Interviewer: What is the target, and where does the antibody sit?

Designer: It is a TfoX C-terminal domain-containing protein, possibly just one domain. The antibody Fv covers the tail of this sequence, an internal loop and neighbouring helices. Every structure and outcome here comes from computation, not experiment.

Interviewer: The target sequence is: MGELSKLPNIGKIVEEQLNQVGIYTEEQLARLGSRQAWLKIQSIDSSACINRLMGLEGAIRKIKKTELPEDVKKELKEFYQEHKLPFY

The starting antibody is: VH: QVQLVQSGAEVKKPGASVKVSCKASGYTFTKYVINWMRQAPGQGLEWMGWIWIKKDRRTYADKFQGRVTFTLDTSISTAYMELSRLRSDDTAVYYCARQPENSTTHRGRMIWGQGTLVTVSS VL: DVVMTQSPLSLPVTLGQPASISCRSSQSLLNSKGKNPLHWYLQKPGQSPQLLIYEASNRDSGVPDRFSGSGSGTDFTLKISRVEAEDVGVYYCMQSISGPRTFGQGTKLEIK

Backbone model:
Amino acid sequence: MGELSKLPNIGKIVEEQLNQVGIYTEEQLARLGSRQAWLKIQSIDSSACINRLMGLEGAIRKIKKTELPEDVKKELKEFYQEHKLPFY
Amino acid sequence: QVQLVQSGAEVKKPGASVKVSCKASGYTFTKYVINWMRQAPGQGLEWMGWIWIKKDRRTYADKFQGRVTFTLDTSISTAYMELSRLRSDDTAVYYCARQPENSTTHRGRMIWGQGTLVTVSS
Amino acid sequence: DVVMTQSPLSLPVTLGQPASISCRSSQSLLNSKGKNPLHWYLQKPGQSPQLLIYEASNRDSGVPDRFSGSGSGTDFTLKISRVEAEDVGVYYCMQSISGPRTFGQGTKLEIK
């Protein structure tokens, strides 16, 4: 029920995870960026997937993740493949 | 049919190193992750780290960072764990265990080797 | 690191009676997929650990239905409805939500 869950793509669980890694506000999330926020979430939840990463980017841009430009999606997929961990 | 067979028991002096092998059979070696655990006599299980074989990436638990090395010989489907600068409190049974790298089910499912007793005594 | 705390550490049980083992984590294990990667292992004397329950409540293949797991978030329970002699050993919970994987201290189940 905090500030972050008012953004698109961010529900209660994602907001709790963001808070757990020290991200409490939209401004903090935007400053850090989707990639670094996603890495922090993966460090506490190894099931963080490509859809989580895209959701965070969409939240920063205030759009649904499905509305992300195709070149942005491609860059995020490449980042995900490079940084993903095996499922624990 | 899936099997992990580990090398035999070893007795070492403090300050030495030990290298435990873990030979896999009955599955495609490169499709899995190998975990390493240990268990001191009468004690609980402790995770030492893992190697993601496909990506050739290793994670070591902080306690062992700097003393443990995981290596592979994929031509014979074998993983190795080497622990250096041994101390008496490194006496334990050491286990390898495989897990799927990307299963959506049974993520806790590991197949364990039989264990290798390493005894460190002066 | 996620700390897993088991209780009790020693559990003497009369044959045919129920047993219950608690596991508590220092952080929520509820992941973004709505699952709890909390697993229960049994290590029988002289053997390697074997999986009983995966993702809090799912029995592994071949595990008798007298074993059940429950819980979510930070509090989890393994129950044995009627203890049999073959159930003797040390029970471990293990989390796999993040690295490093961590185990509870173990619960030694004995027949009294």

How do we tell their residues apart?

Designer: H: and L: mark the heavy and light chains, each numbered sequentially. Target residues have no prefix.

Interviewer: The first trial changes H:glutamine 99 to serine, H:glutamate 101 to aspartate, H:asparagine 102 to glycine and L:serine 32 to glutamine. What happens?

Designer: Originally H:Gln99 hydrogen-bonds to Phe87's backbone, the other heavy residues graze Phe87, and L:Ser32 bonds to Asp45 and Ser47. The set is expected to help and is kept. H:Ser99 now meets Tyr88, H:Gly102 pairs backbones with Phe87, and the longer L:Gln32 reaches Ala48 and Arg52. No single mutation can take the credit.

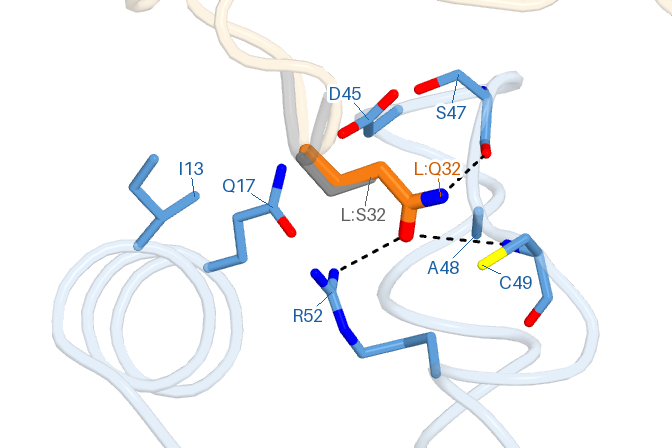
L:serine 32 to glutamine, old side chain gray and new orange, with target residues including Asp45, Ser47 and Arg52 in blue. Each close-up shows one of several predicted models, with close polar atoms joined by dashes; only those that persist from model to model count as bonds in the text.

Interviewer: What about L:methionine 94 to glutamine, which lies against Tyr88?

Designer: This is expected to help, and it carries forward. Glutamine hydrogen-bonds to Tyr88, probably satisfying the tyrosine's polar side better than methionine does.

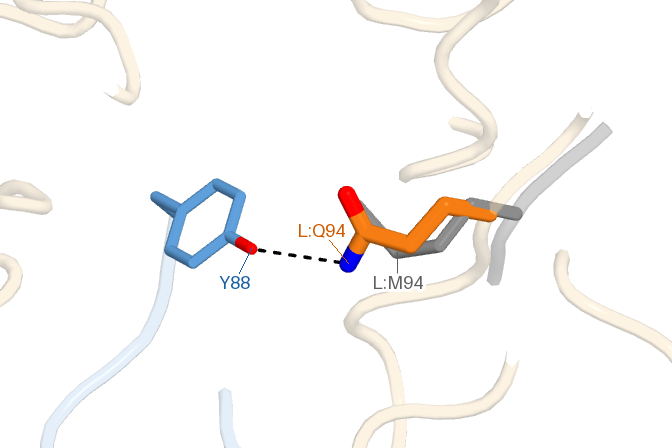
L:methionine 94 to glutamine beside Tyr88.

Interviewer: H:Arg57 bonds to the backbone of Glu82 and Lys84. What does H:arginine 57 to glutamate do?

Designer: It is expected to hurt badly, so arginine stays. The antibody can no longer be placed reliably. Arginine can donate hydrogen bonds to backbone carbonyls, which glutamate would probably repel.

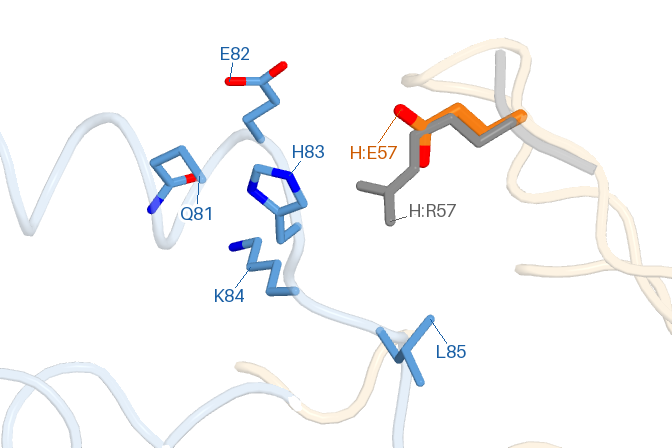
H:arginine 57 to glutamate, overlaid on the earlier design's pose near Glu82 and Lys84.

Interviewer: And H:threonine 105 to lysine with L:arginine 101 to tyrosine?

Designer: The threonine has no lasting contact, while the arginine touches Tyr88 and bonds to Pro86's backbone. The pair is expected to help, and both join the best design so far. H:Lys105 stays uninvolved and L:Tyr101 rests against Tyr88. Aromatic packing may contribute, though neither mutation is tested alone.

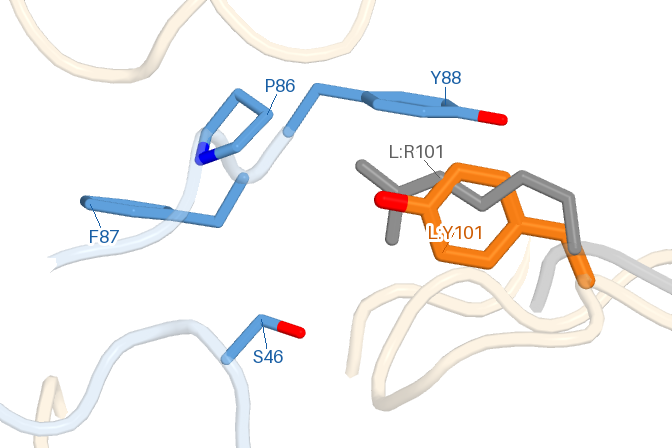
L:arginine 101 to tyrosine near Pro86 and Tyr88.

Interviewer: How about H:glycine 102 to proline, where the backbone bonds to Phe87?

Designer: That is expected to hurt severely. Both H:101 and H:102 lose their backbone bonds to Phe87. Proline lacks an amide hydrogen and restricts the loop's shape, and either could explain it.

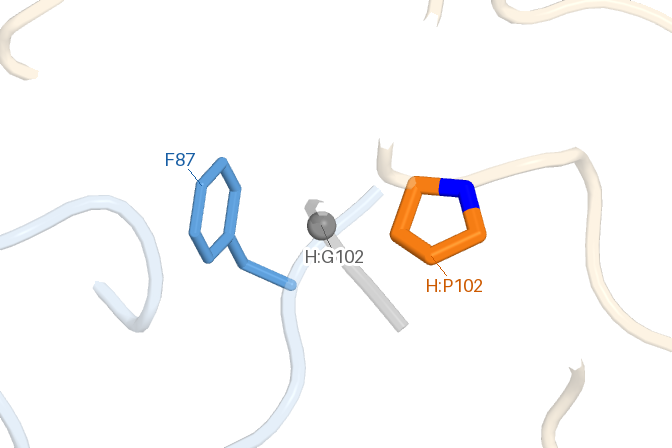
H:glycine 102 to proline beside Phe87.

Interviewer: L:Ser96 touches Tyr88 and bonds to its backbone. What of L:serine 96 to asparagine?

Designer: It is expected to hurt. Asparagine bonds to Ser46 through its backbone but leaves Tyr88, as do L:Gln94 and L:Tyr101. The larger side chain may disturb the tyrosine's pocket.

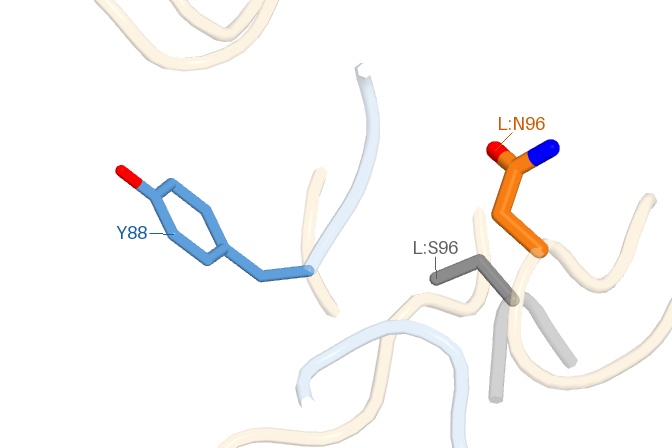
L:serine 96 to asparagine beside Tyr88.

Interviewer: Suppose we change H:valine 33 to phenylalanine and H:tryptophan 50 to methionine?

Designer: Both originals touch Pro86, and the tryptophan also meets Leu85. Replacing them is expected to hurt. The new residues each reach Pro86 and Tyr88, but H:Pro100 and L:His39 lose Tyr88, and H:Asp101 loses its Phe87 bond. Reshaping this hydrophobic surface may shift the tail.

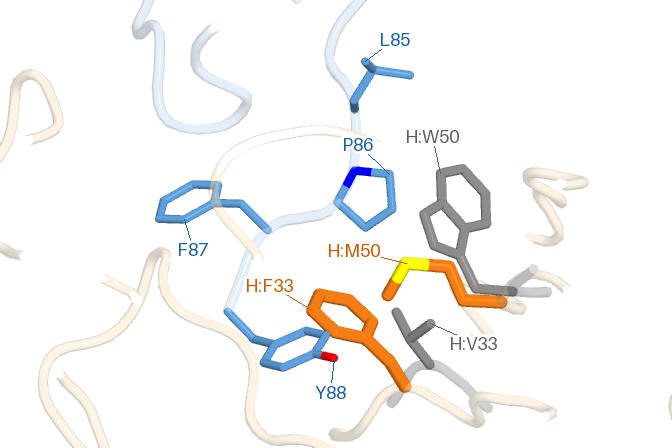
H:tryptophan 50 to methionine and H:valine 33 to phenylalanine near Leu85, Pro86 and Tyr88.

Interviewer: L:Ile97 contacts Asp45, and its backbone bonds to Ser46. How does L:isoleucine 97 to proline fare?

Designer: The swap is expected to hurt. The Ser46 bonds survive but the Asp45 contact goes, suggesting the side chain matters. With gains elsewhere, the contacts explain this only partly.

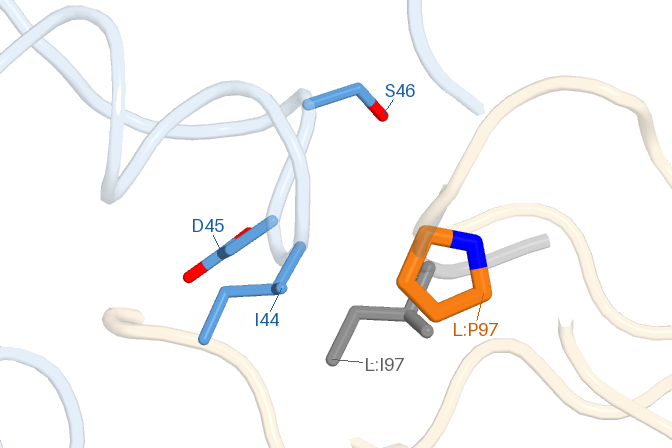
L:isoleucine 97 to proline near Ile44, Asp45 and Ser46.

Interviewer: Take H:serine 99 to glutamine with H:glycine 102 to aspartate.

Designer: The serine touches Tyr88 and the glycine bonds to Phe87. Together the mutations are expected to hurt greatly. Glutamine meets Phe87 instead, aspartate only brushes it, and several Tyr88 contacts vanish. The added bulk plausibly crowds the tail.

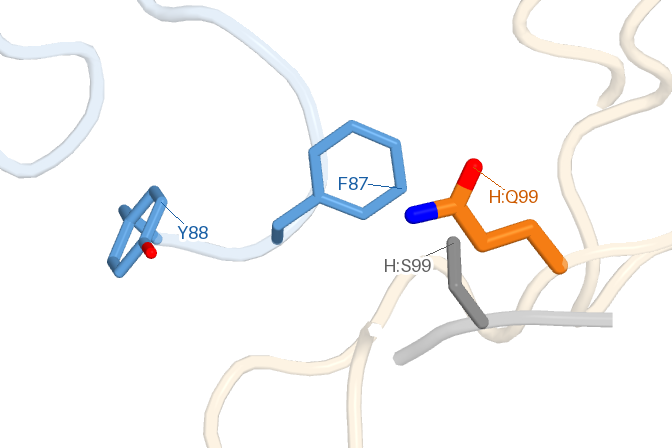
H:serine 99 to glutamine near Phe87 and Tyr88.

Interviewer: What about H:aspartate 101 to tyrosine plus L:tyrosine 101 to methionine?

Designer: Beforehand, the aspartate pairs backbones with Phe87 and the tyrosine leans on Tyr88. This trial is expected to hurt sharply. H:Tyr101 contacts Pro86, L:Met101 contacts Phe87, and H:Pro100 and H:Met110 lose Tyr88. The tail seems to settle differently, though either mutation could be responsible.

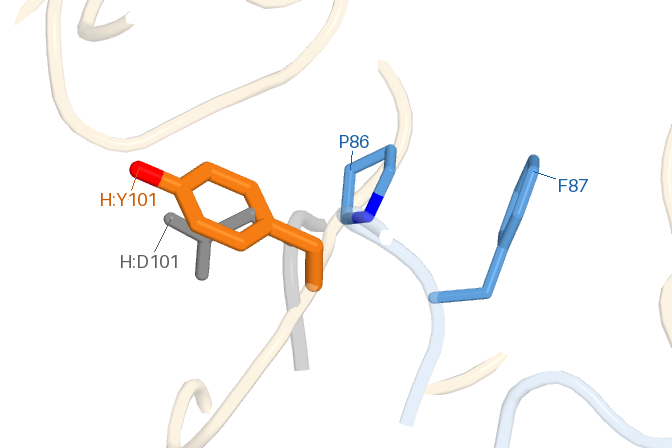
H:aspartate 101 to tyrosine near Pro86 and Phe87.

Interviewer: And H:glycine 102 to valine, at that backbone bond to Phe87?

Designer: Valine is expected to hurt, though less than proline. It touches Phe87, but the backbone bonds from H:101 and H:102 disappear. Hydrophobic contact apparently cannot replace the close approach glycine allows.

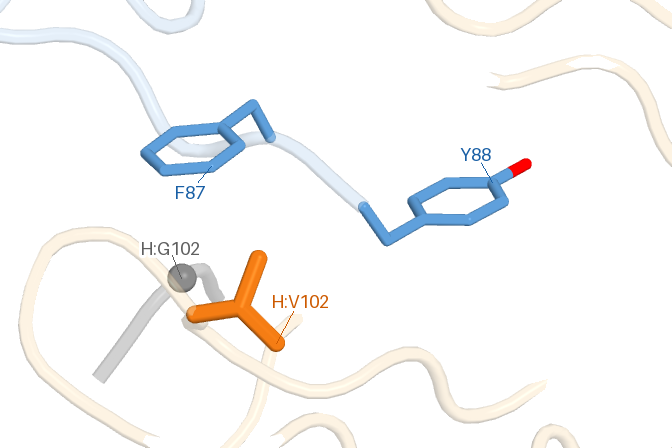
H:glycine 102 to valine near Phe87 and Tyr88.

Interviewer: Consider L:serine 96 to leucine with L:proline 100 to lysine.

Designer: The serine bonds to Tyr88's backbone, while the proline has no consistent partner. The combination is expected to hurt. Lysine finds no partner either. Leucine touches Tyr88 without that bond, and L:Gln94 and L:Tyr101 lose Tyr88, perhaps through crowding.

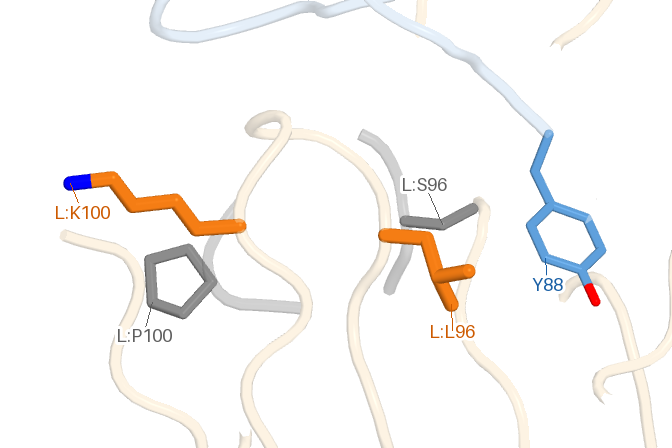
L:serine 96 to leucine and L:proline 100 to lysine, shown with Tyr88.

Interviewer: What happens with H:aspartate 101 to glutamate, H:glycine 102 to aspartate, L:serine 96 to valine and L:tyrosine 101 to glutamine?

Designer: The heavy pair starts bonded to Phe87 and the light pair against Tyr88. These mutations are expected to hurt. H:Glu101 keeps its backbone bond, but H:Asp102 and L:Val96 merely touch their partners, and L:Gln101 disengages. New bonds from H:Ser103 and L:His39 apparently fail to offset the losses, which include L:Gln94's bond to Tyr88.

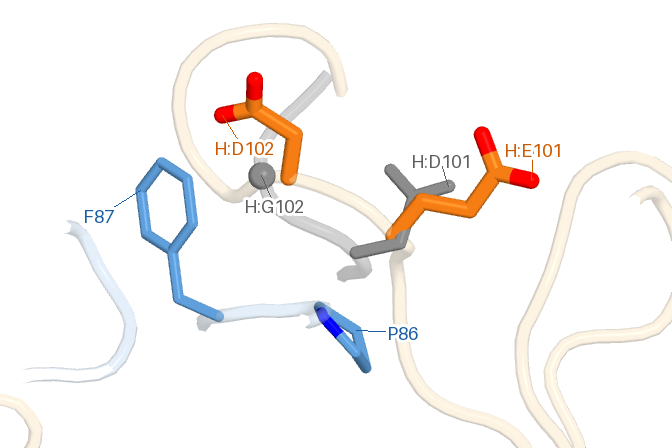
H:aspartate 101 to glutamate and H:glycine 102 to aspartate near Pro86 and Phe87.

Interviewer: How about H:arginine 57 to serine, L:asparagine 31 to phenylalanine, L:serine 96 to isoleucine and L:glycine 99 to histidine?

Designer: In that order, the originals bond to Lys84, touch Ser47, bond to Tyr88 and skim Ser46. The set is expected to hurt heavily. No dependable binding arrangement emerges, so lost hydrogen bonds and added bulk are only possible causes.

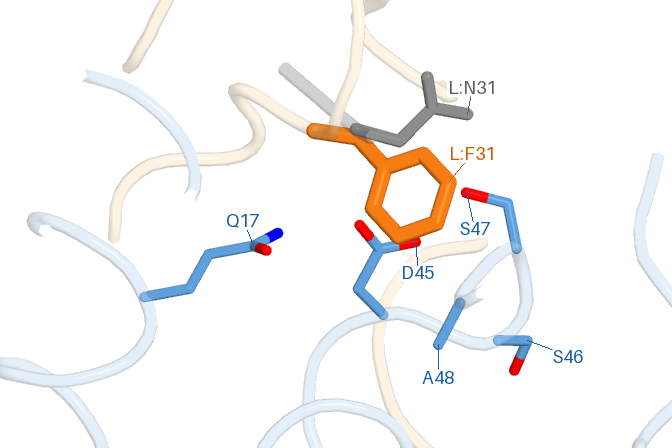
L:asparagine 31 to phenylalanine, overlaid on the earlier design's pose near Asp45, Ser46 and Ser47.

Interviewer: And H:glycine 102 to arginine, H:glycine 108 to threonine, L:leucine 30 to isoleucine and L:lysine 33 to leucine?

Designer: H:Gly102 bonds to Phe87, H:Gly108 grazes Tyr88, L:Leu30 meets Ile13, and L:Lys33 touches Ser47 and Phe87. Changing them is expected to hurt a great deal. L:Leu33 preserves its contacts, but H:Thr108 and L:Ile30 have none that last. Arginine lies against Phe87 and Tyr88, while the backbone pairing with Phe87 goes, a likely contributor.

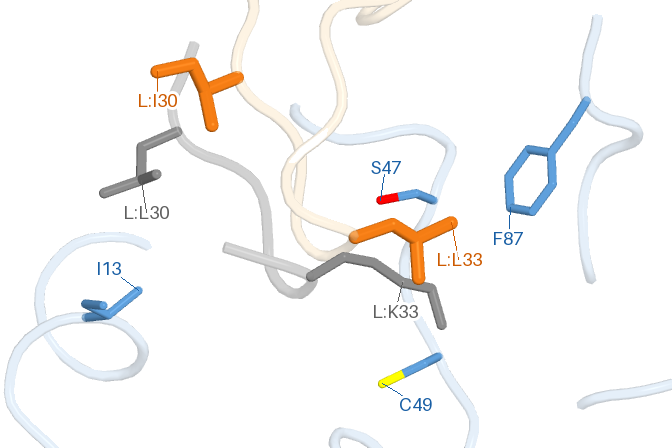
L:lysine 33 to leucine and L:leucine 30 to isoleucine near Ile13, Ser47 and Phe87.

Interviewer: What of H:serine 99 to tyrosine with L:serine 98 to proline? Those serines touch Tyr88 and Ile44, respectively.

Designer: The pair is expected to hurt badly, and the antibody's placement becomes uncertain. Tyrosine might overfill the space beside Tyr88, or proline might distort its loop.

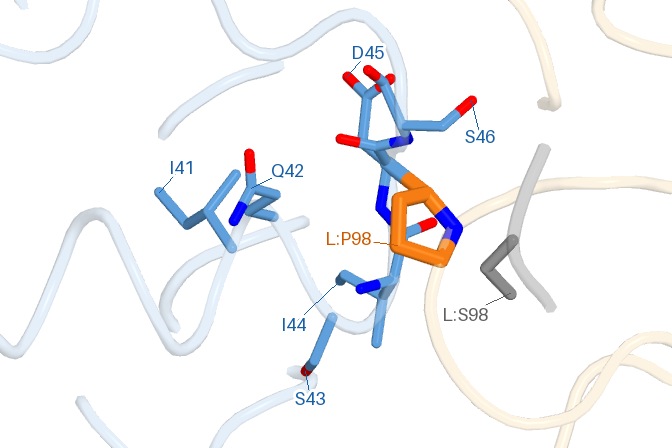
L:serine 98 to proline near Ser43, Ile44 and Asp45.

Interviewer: Take H:aspartate 101 to glutamate, H:glycine 102 to aspartate, L:glutamine 94 to methionine and L:serine 96 to isoleucine.

Designer: The heavy residues initially bond to Phe87, the light ones to Tyr88. This is expected to hurt. Of those bonds, only the one at H:101 survives. L:Ile96 touches both aromatic residues, but nonpolar contact seems a poor substitute.

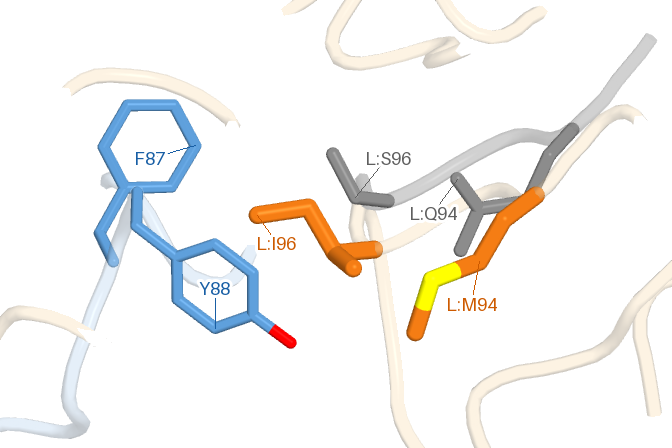
L:serine 96 to isoleucine and L:glutamine 94 to methionine near Phe87 and Tyr88.

Interviewer: Which design comes out best overall?

Designer: The one carrying the mutations from the first, second and fourth trials, which is predicted to be far better than the start. Its sequence is: VH: QVQLVQSGAEVKKPGASVKVSCKASGYTFTKYVINWMRQAPGQGLEWMGWIWIKKDRRTYADKFQGRVTFTLDTSISTAYMELSRLRSDDTAVYYCARSPDGSTKHRGRMIWGQGTLVTVSS VL: DVVMTQSPLSLPVTLGQPASISCRSSQSLLNQKGKNPLHWYLQKPGQSPQLLIYEASNRDSGVPDRFSGSGSGTDFTLKISRVEAEDVGVYYCQQSISGPYTFGQGTKLEIK

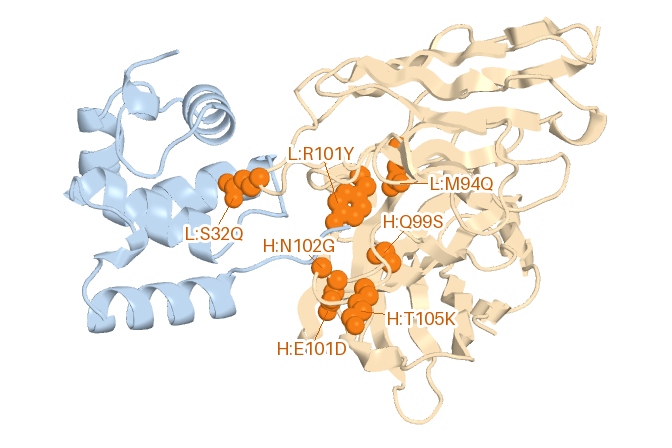
The final complex, target pale blue and antibody pale orange, with side chains that differ from the start as orange spheres.

Interviewer: So what does this target want from a binder?

Designer: The predictions favor a close fit around its tail. Tyr88 sits among small serines at H:99 and L:96, a hydrogen-bonding glutamine at L:94 and an aromatic ring at L:101. Phe87 pairs with the backbone of H:101 and H:102, with glycine preferred at H:102. The hydrophobic H:Val33, H:Trp50 and H:Trp52 cover Pro86, and H:Arg57 bonds to Lys84's backbone. The long, polar L:Gln32 and nonpolar L:Ile97 engage the loop around Asp45.

They disfavor an acid at H:57, proline at H:102 or L:97, and larger residues at H:102 or L:96. Bulk at H:99 also looks unfavorable, though it is only tested alongside other mutations. Above all, they favor preserving the hydrogen bonds to the tail over trading them for more side-chain contact.